Mutating a nanobody against Bartonella quinol monooxygenase YgiN

The starting design is a nanobody that sits against helices and an adjoining loop of its target, the quinol monooxygenase YgiN from Bartonella.

Target: MIKVIAHFYIKPEFVEKTESLFKELVEKSRKEKGCISYELFEVQGDTGHMVFIETWKDKNALDAHSKTEHFVRIIDELTTMSYKEALVTVMTQKL

Starting nanobody: QWQLVESGGGLVQAGGSLRLSCTASGFTASKYILGWYRQTAGNEREWVAFINRKGETNYADSVKGRFTISRDNAKNTVYLQMNSLKPEDTAVYYCAALNYAYGYKSWGQGTPVTVSS

Co-folded model of the target and the binder:
């Protein structure tokens, strides 16, 4: 099982504009084969600091996710509306 | 084999301009978000600019209005036009190709830029 934690840092002026992009990414990713969970959180007290918490069956499922139209398009757009580089941690379940 | 090669750095007086280039080999740069970073001695690399696959751009506040990132997909190359240079822009400049699905960046070796007062 693969766990992913991904931090995005959205410019305050774009937080409202990005809401629909985040919603679409979550909804479509949840329908992908091998997606066990896909959730989005905003860090309390840190406007625009968005965190994805994802669980994938295996590396093949995560690889397929990275190639989907919704992933490629939406990540591309989010990058142009961020005030710093996203931080992504990919983890293998140990216990 | 993936390779990124930066060029165009050098010594320039404050208020001057430089154009940096970065050529990709072993992969198709048009499939990636491309970026420029810079690093001064003893500090972490800082983001300077991104250009997405549609050609849309994003800049760090410290360079906005002075620097322009662009890409030439036919030449597999990304550029950074640096105008109105300040001594604070002195750094080693790196280009990168980004894949956020796996949290990795592919880097070049860097090109040094020195802005004298």
């Amino acid at each position: 099982m693969i766990k992913v934690i991904a931090h995005f840092y959205i410019k305050p002026e774009f937080v409202e504009k990005t809401e629909s992009l985040f919603k679409e990414l979550v909804e479509k990713s949840r329908k992908e084969k091998g997606c066990i969970s896909y959730e989005l959180f905003e860090v309390q007290g840190d406007t625009g600091h968005m965190v994805f918490i994802e669980t994938w069956k295996d590396k093949n499922a995560l690889d397929a996710h990275s190639k989907t139209e919704h992933f490629v398009r939406i990540i591309d757009e989010l990058t142009t509306m961020s005030y710093k580089e996203a931080l992504v941690t990919v983890m293998t379940q140990k216990l | 084999q993936w390779q990124l090669v930066e060029s165009g750095g050098g010594l320039v007086q404050a208020g001057g301009s430089l154009r940096l280039s970065c050529t990709a080999s072993g992969f198709t740069a048009s499939k990636y978000i491309l970026g420029w970073y810079r690093q001064t001695a003893g500090n972490e690399r800082e983001w300077v600019a991104f250009i997405n696959r549609k050609g849309e751009t994003n800049y760090a506040d410290s360079v906005k209005g002075r620097f322009t990132i662009s890409r030439d997909n036919a030449k597999n190359t990304v550029y950074l036009q640096m105008n109105s240079l300040k001594p604070e822009d002195t750094a080693v400049y790196y280009c990168a190709a980004l894949n956020y699905a796996y949290g990795y960046k592919s880097w070049g070796q860097g090109t040094p830029v020195t802005v004298s007062s």

Numbering runs sequentially along each chain, without an antibody scheme. The nanobody's CDR1 and CDR2 gather around target Asp76, Thr79 and Thr80, while CDR3 reaches Leu62, Phe71 and Ile75. Framework residues Tyr37 and Trp47 meet target Glu85 and Lys84. All structures and effects on binding here are computed estimates, untested by experiment.

Mutations are always in the nanobody. Each mutant is compared with the parent sequence, the best design so far, which changes only where stated.

1. Problem: Asn52 rests against target Asp76 and Thr80. Does mutating asparagine 52 to tyrosine make the nanobody attach better? Solution: No, it is predicted to attach far less well. No reliable pose emerges, perhaps because the ring is too bulky so near the helix.

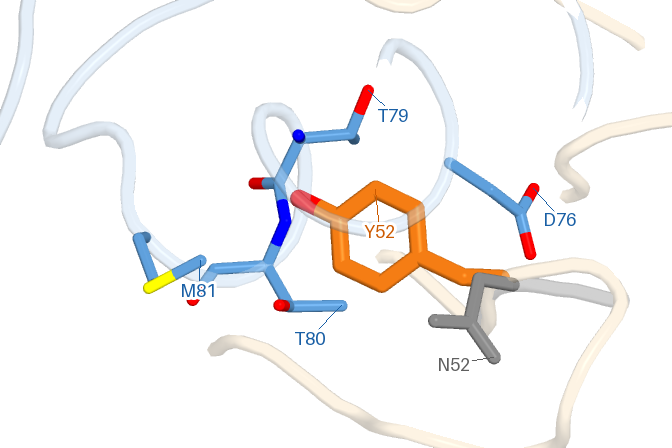
Asparagine 52 to tyrosine, overlaid on the parent's pose, with the old side chain gray, the new one orange and target Asp76, Thr79 and Thr80 blue. Throughout, dashed lines are the polar contacts of just the one model drawn; the text counts only contacts that most of the models share.

2. Problem: Lys54 grazes target Asp76 and Glu77, while Asn58 hydrogen-bonds to Lys11 and the backbone of Thr79 and Ser82. Should lysine 54 to histidine and asparagine 58 to tryptophan go into affinity maturation? Solution: No, they severely undermine predicted binding. The nanobody has no convincing placement. Losing asparagine's hydrogen bonds may matter, though either mutation could be responsible.

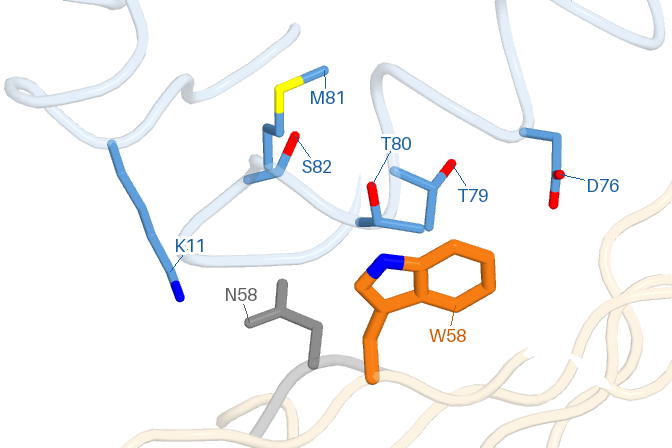
Asparagine 58 to tryptophan, with target Lys11, Thr79, Thr80 and Ser82.

3. Problem: Thr57 only brushes target Thr80. Might threonine 57 to glutamine weaken binding? Solution: No, similar binding is expected. Gln57 makes no lasting contact, suggesting a peripheral position, and the parent sequence stays.

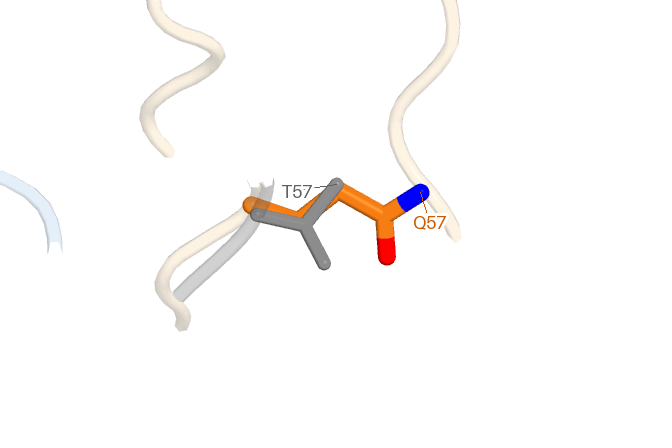
Threonine 57 to glutamine, with no target residue near enough to draw.

4. Problem: Ile33 lies on target Asp76 and Thr79, and Ala101 on Ser66 and Phe71. Do isoleucine 33 to asparagine and alanine 101 to tyrosine improve attachment? Solution: No, modelled attachment is much poorer, with no dependable pose. Lost nonpolar packing at 33 or crowding at 101 could explain it.

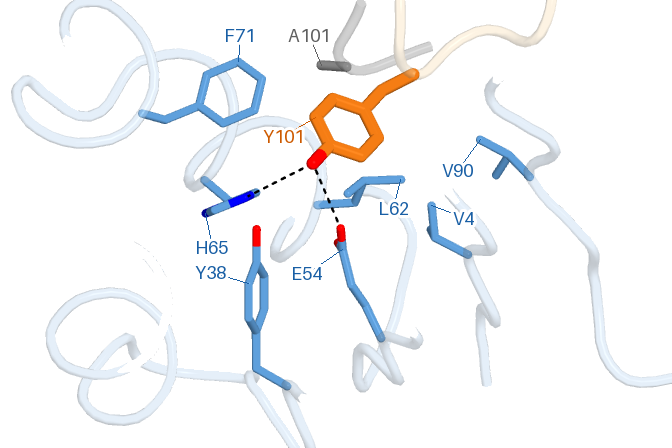
Alanine 101 to tyrosine, with target Leu62, His65 and Phe71.

5. Problem: Tyr100 touches target Ile75 and Ala86, while Tyr102 touches Leu62 and hydrogen-bonds to Asp63. Should tyrosine 100 to isoleucine and tyrosine 102 to phenylalanine go forward? Solution: Yes, they greatly boost predicted binding, and both enter the parent sequence. Ile100 keeps target Ile75, and Phe102 lies against Leu62 and Asp63 without the hydrogen bonds. This largely nonpolar patch may prefer side chains with no hydroxyl to bury.

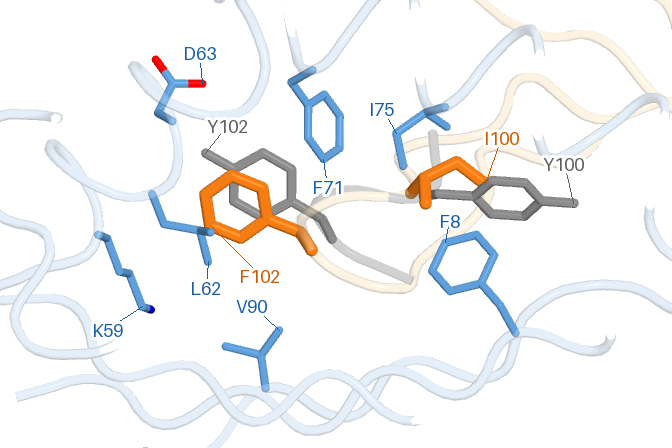
Tyrosine 100 to isoleucine and tyrosine 102 to phenylalanine, with target Leu62, Asp63, Phe71 and Ile75.

6. Problem: Arg53 touches target Val72 and forms a salt bridge with Asp76, while Gly103 skims Val88. Might a mutant with arginine 53 to histidine and glycine 103 to glutamate bind more poorly? Solution: Yes, far poorer binding is expected. The pose is uncertain and the cause unresolved, but replacing flexible glycine may strain CDR3.

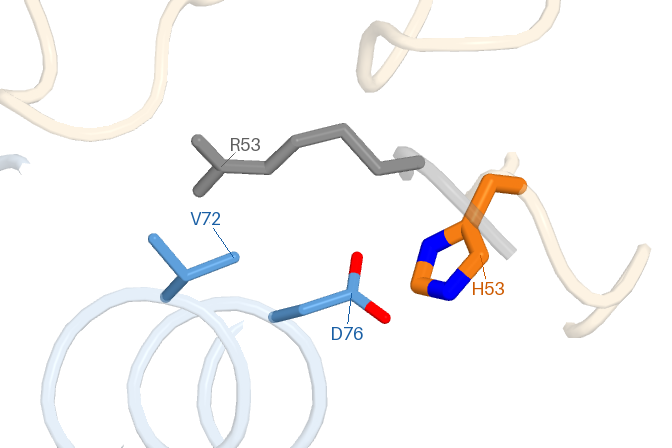
Arginine 53 to histidine, with target Val72 and Asp76.

7. Problem: Asn99 has no stable target contact, and Ile100 meets target Ile75. Is attachment better after asparagine 99 to glutamine and isoleucine 100 to tyrosine? Solution: No, it is predicted to be worse. Tyr100 regains target Ala86 and nanobody Ile33 regains Thr79, so the contacts do not explain the decline.

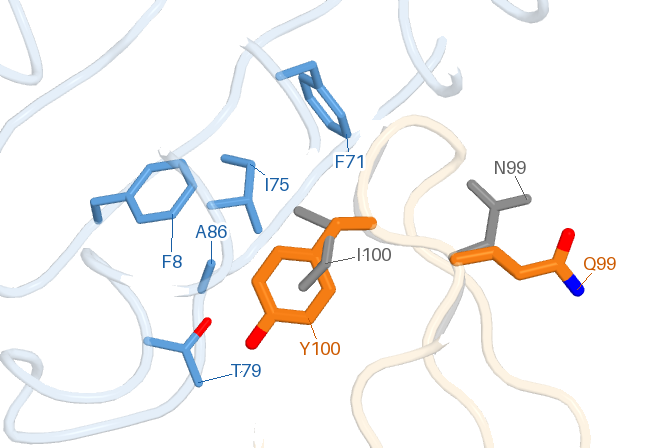
Asparagine 99 to glutamine and isoleucine 100 to tyrosine, with target Ile75, Thr79 and Ala86.

8. Problem: Glu56 grazes target Thr80, and Asn58 hydrogen-bonds to Lys11, Thr79 and Ser82. Do glutamate 56 to histidine and asparagine 58 to isoleucine belong in affinity maturation? Solution: No, they weaken computed binding. Both new residues lean on target Thr80, and Ile58 also on Ser82, but this packing probably cannot replace the lost hydrogen bonds.

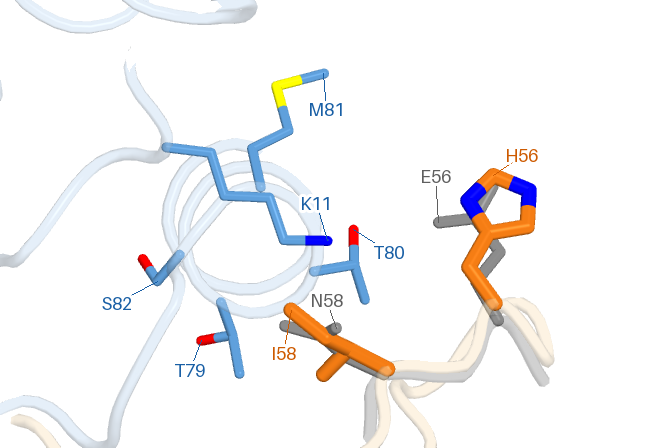
Glutamate 56 to histidine and asparagine 58 to isoleucine, with target Lys11, Thr80 and Ser82.

9. Problem: Asn52 now hydrogen-bonds to the backbone of target Asp76. Might asparagine 52 to histidine impair binding? Solution: Yes, much poorer binding is expected, and no trustworthy pose appears. As with tyrosine, a ring seems to fit badly where the small amide sits.

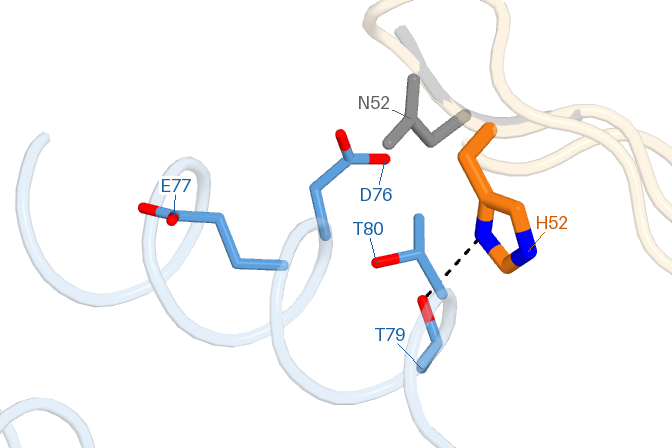
Asparagine 52 to histidine, with target Asp76, Thr79 and Thr80.

10. Problem: Phe102 lies against target Leu62 and Asp63. Does phenylalanine 102 to asparagine improve attachment? Solution: No, predicted attachment is about as before, and the parent sequence stays. Asn102 only brushes target Leu62, Val88 and Val90, while nanobody Ile100 gains Phe8. An aromatic ring at 102 appears dispensable.

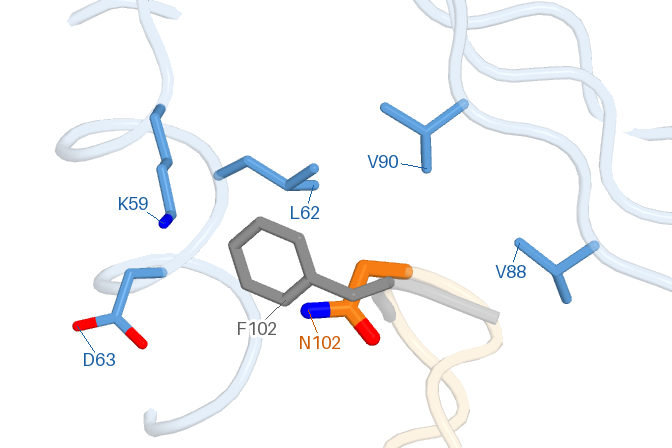
Phenylalanine 102 to asparagine, with target Leu62, Asp63, Val88 and Val90.

11. Problem: Ile33 touches target Asp76, the salt-bridge partner of nanobody Arg53. Should isoleucine 33 to asparagine and arginine 53 to tyrosine advance? Solution: No, predicted binding falls sharply, leaving no credible pose. Disturbing two neighbours of Asp76 may be too much, though neither mutation is tested alone.

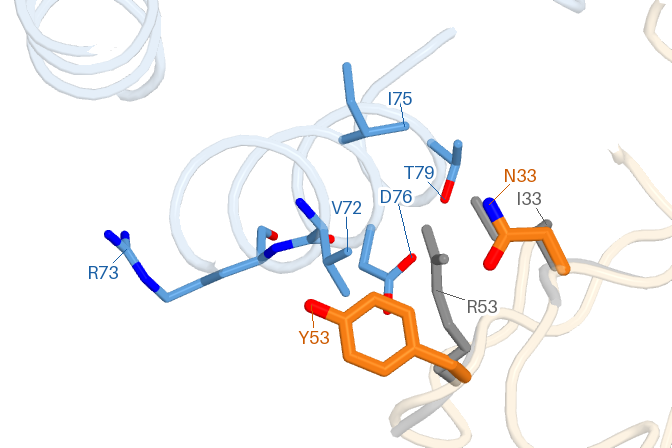
Isoleucine 33 to asparagine and arginine 53 to tyrosine, overlaid on the parent's pose, with target Val72, Asp76 and Thr79.

12. Problem: Ala101 nestles against target Ser66 and Phe71, and Gly103 skims Val88. Might alanine 101 to valine and glycine 103 to arginine weaken binding? Solution: Yes, far weaker binding is expected. The mutant cannot be placed reliably, possibly because one or both positions lack room for a larger residue.

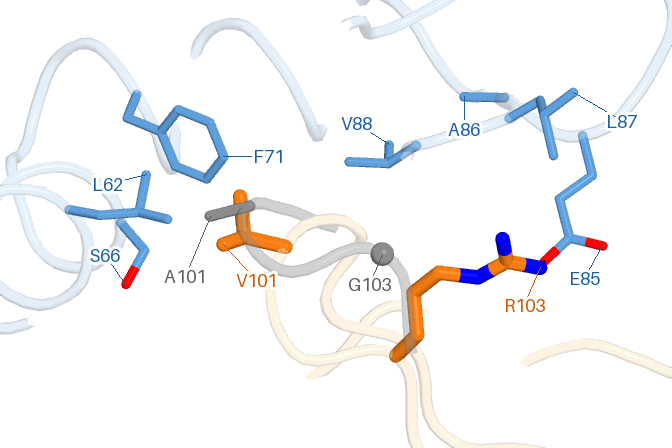
Alanine 101 to valine and glycine 103 to arginine, with target Ser66, Phe71 and Val88.

13. Problem: Glu56 lightly touches target Thr80, and Ile100 rests on Ile75. Does the nanobody attach better after glutamate 56 to tyrosine and isoleucine 100 to leucine? Solution: No, it is predicted to attach far less well. Both new residues keep the same partners, so the contacts leave this loss unexplained.

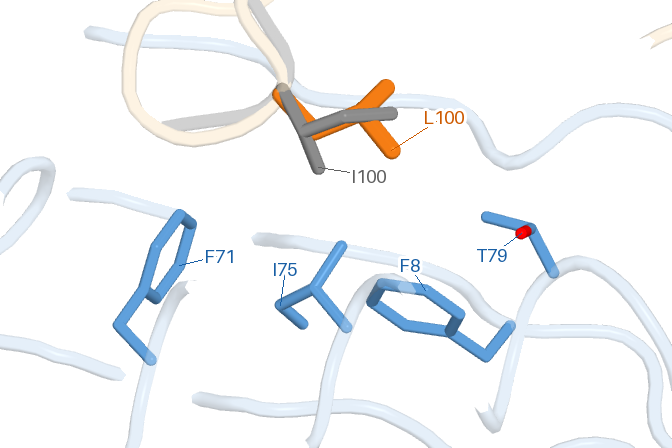
Isoleucine 100 to leucine, with target Phe8, Phe71 and Ile75.

14. Problem: Phe50 leans on target Glu85. Should phenylalanine 50 to leucine go into affinity maturation? Solution: Yes, it boosts predicted binding and joins the parent sequence. Leu50 meets target Thr79 instead, while nanobody Asn52 gains Thr80 and Trp47 loses Lys84. The smaller side chain may let CDR2 settle against the helix.

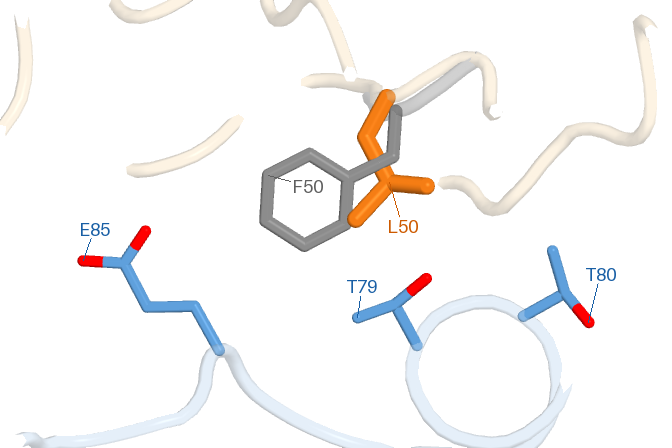
Phenylalanine 50 to leucine, with target Thr79, Thr80 and Glu85.

15. Problem: Leu34 has no lasting target contact, while Arg53 touches target Val72 and pairs with Asp76. Might leucine 34 to methionine and arginine 53 to histidine impair binding? Solution: No, better binding is expected, and both are carried forward. Met34 stays off the interface, His53 keeps both partners with a hydrogen bond replacing the salt bridge, and Phe102 gains target Lys59. The salt bridge seems unnecessary, which casts suspicion on Glu103 in mutant 6, although the parent sequences differ.

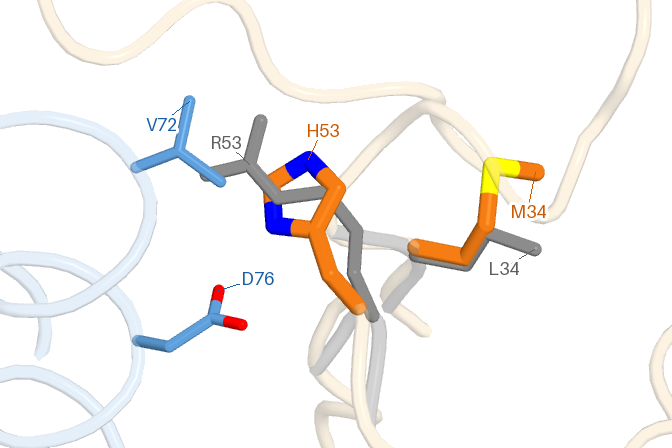
Leucine 34 to methionine and arginine 53 to histidine, with target Val72 and Asp76.

16. Problem: Neither Ala29 nor Tyr104 consistently touches the target. Do alanine 29 to valine and tyrosine 104 to arginine improve attachment? Solution: Yes, modelled attachment improves, and both join the parent sequence. Neither new residue makes a stable contact, so direct interactions do not explain the gain.

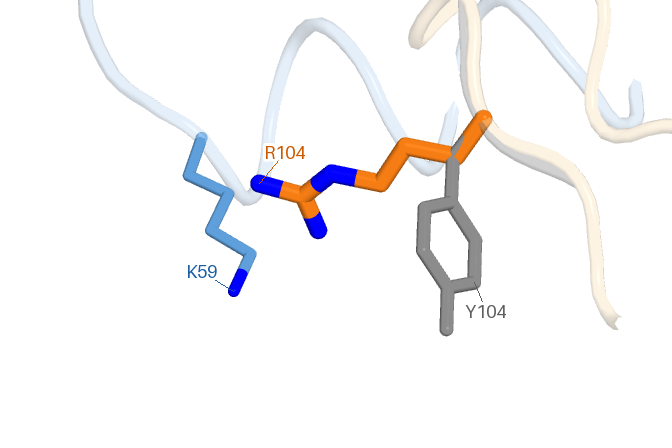
Tyrosine 104 to arginine, with target Lys59.

17. Problem: Asn52 and His53 both hydrogen-bond to target Asp76. Should asparagine 52 to histidine and histidine 53 to tryptophan go forward? Solution: No, they badly undermine predicted binding. His52 hydrogen-bonds to Asp76, but Trp53 leaves it to lie on target Phe71, Val72 and Ile75. Nanobody Leu50 loses Thr79 and Asn58 loses Lys11 and Thr80, suggesting that the added bulk displaces CDR2.

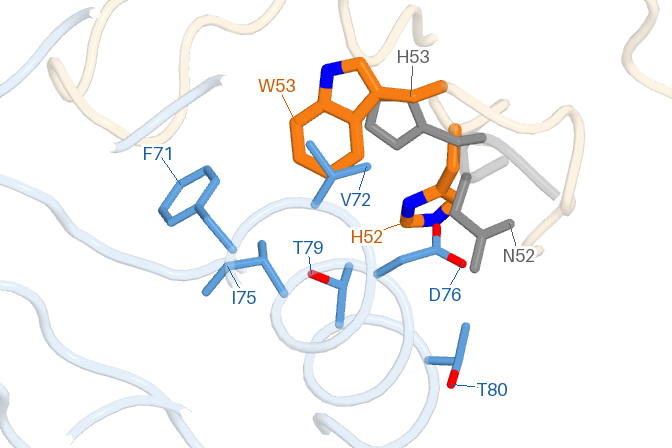
Asparagine 52 to histidine and histidine 53 to tryptophan, with target Phe71, Val72, Ile75 and Asp76.

18. Problem: Lys105 forms a salt bridge with target Glu85. Might lysine 105 to asparagine weaken binding? Solution: Yes, poorer binding is expected. Asn105 holds no target contact, probably because it lacks lysine's reach and charge.

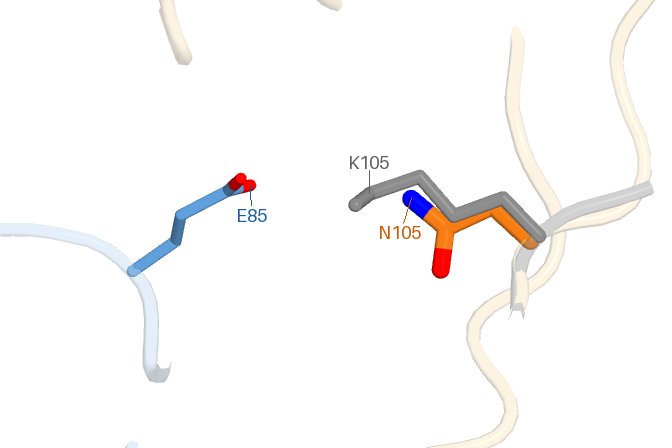
Lysine 105 to asparagine, with target Glu85.

The best design is mutant 16, predicted to bind far better than the start. It carries Val29, Met34, Leu50, His53, Ile100, Phe102 and Arg104.

Final nanobody: QWQLVESGGGLVQAGGSLRLSCTASGFTVSKYIMGWYRQTAGNEREWVALINHKGETNYADSVKGRFTISRDNAKNTVYLQMNSLKPEDTAVYYCAALNIAFGRKSWGQGTPVTVSS

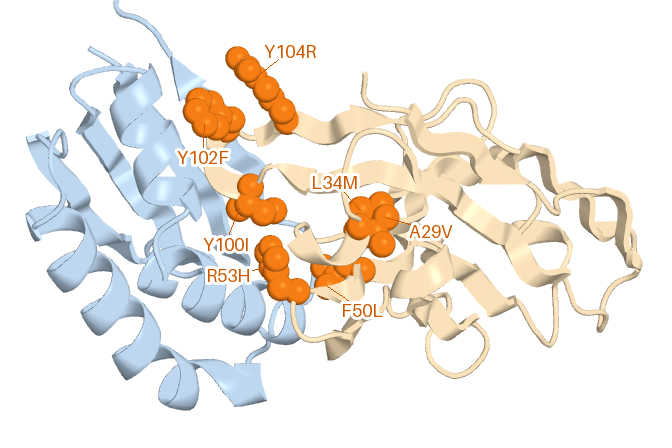
The final complex, with the target pale blue, the nanobody pale orange and side chains that differ from the start as orange spheres.

What does this target want from a binder? Along its helix from Val72 to Thr80, the predictions favor a compact CDR2: leucine at 50, asparagine at 52, histidine or arginine at 53 to engage target Asp76, and asparagine at 58 to hydrogen-bond to target Lys11 and nearby backbone. In CDR3 they favor isoleucine at 100 and alanine at 101 against target Phe71 and Ile75, while 102 accepts phenylalanine or asparagine. Target Glu85 is best met by positively charged Lys105, alongside framework Tyr37.

The predictions disfavor rings at nanobody position 52 and losing the salt bridge at 105. Less certainly, since these mutations come in pairs, they disfavor asparagine at 33, large aromatics at 53, nonpolar residues at 58 and added bulk at 101 or 103.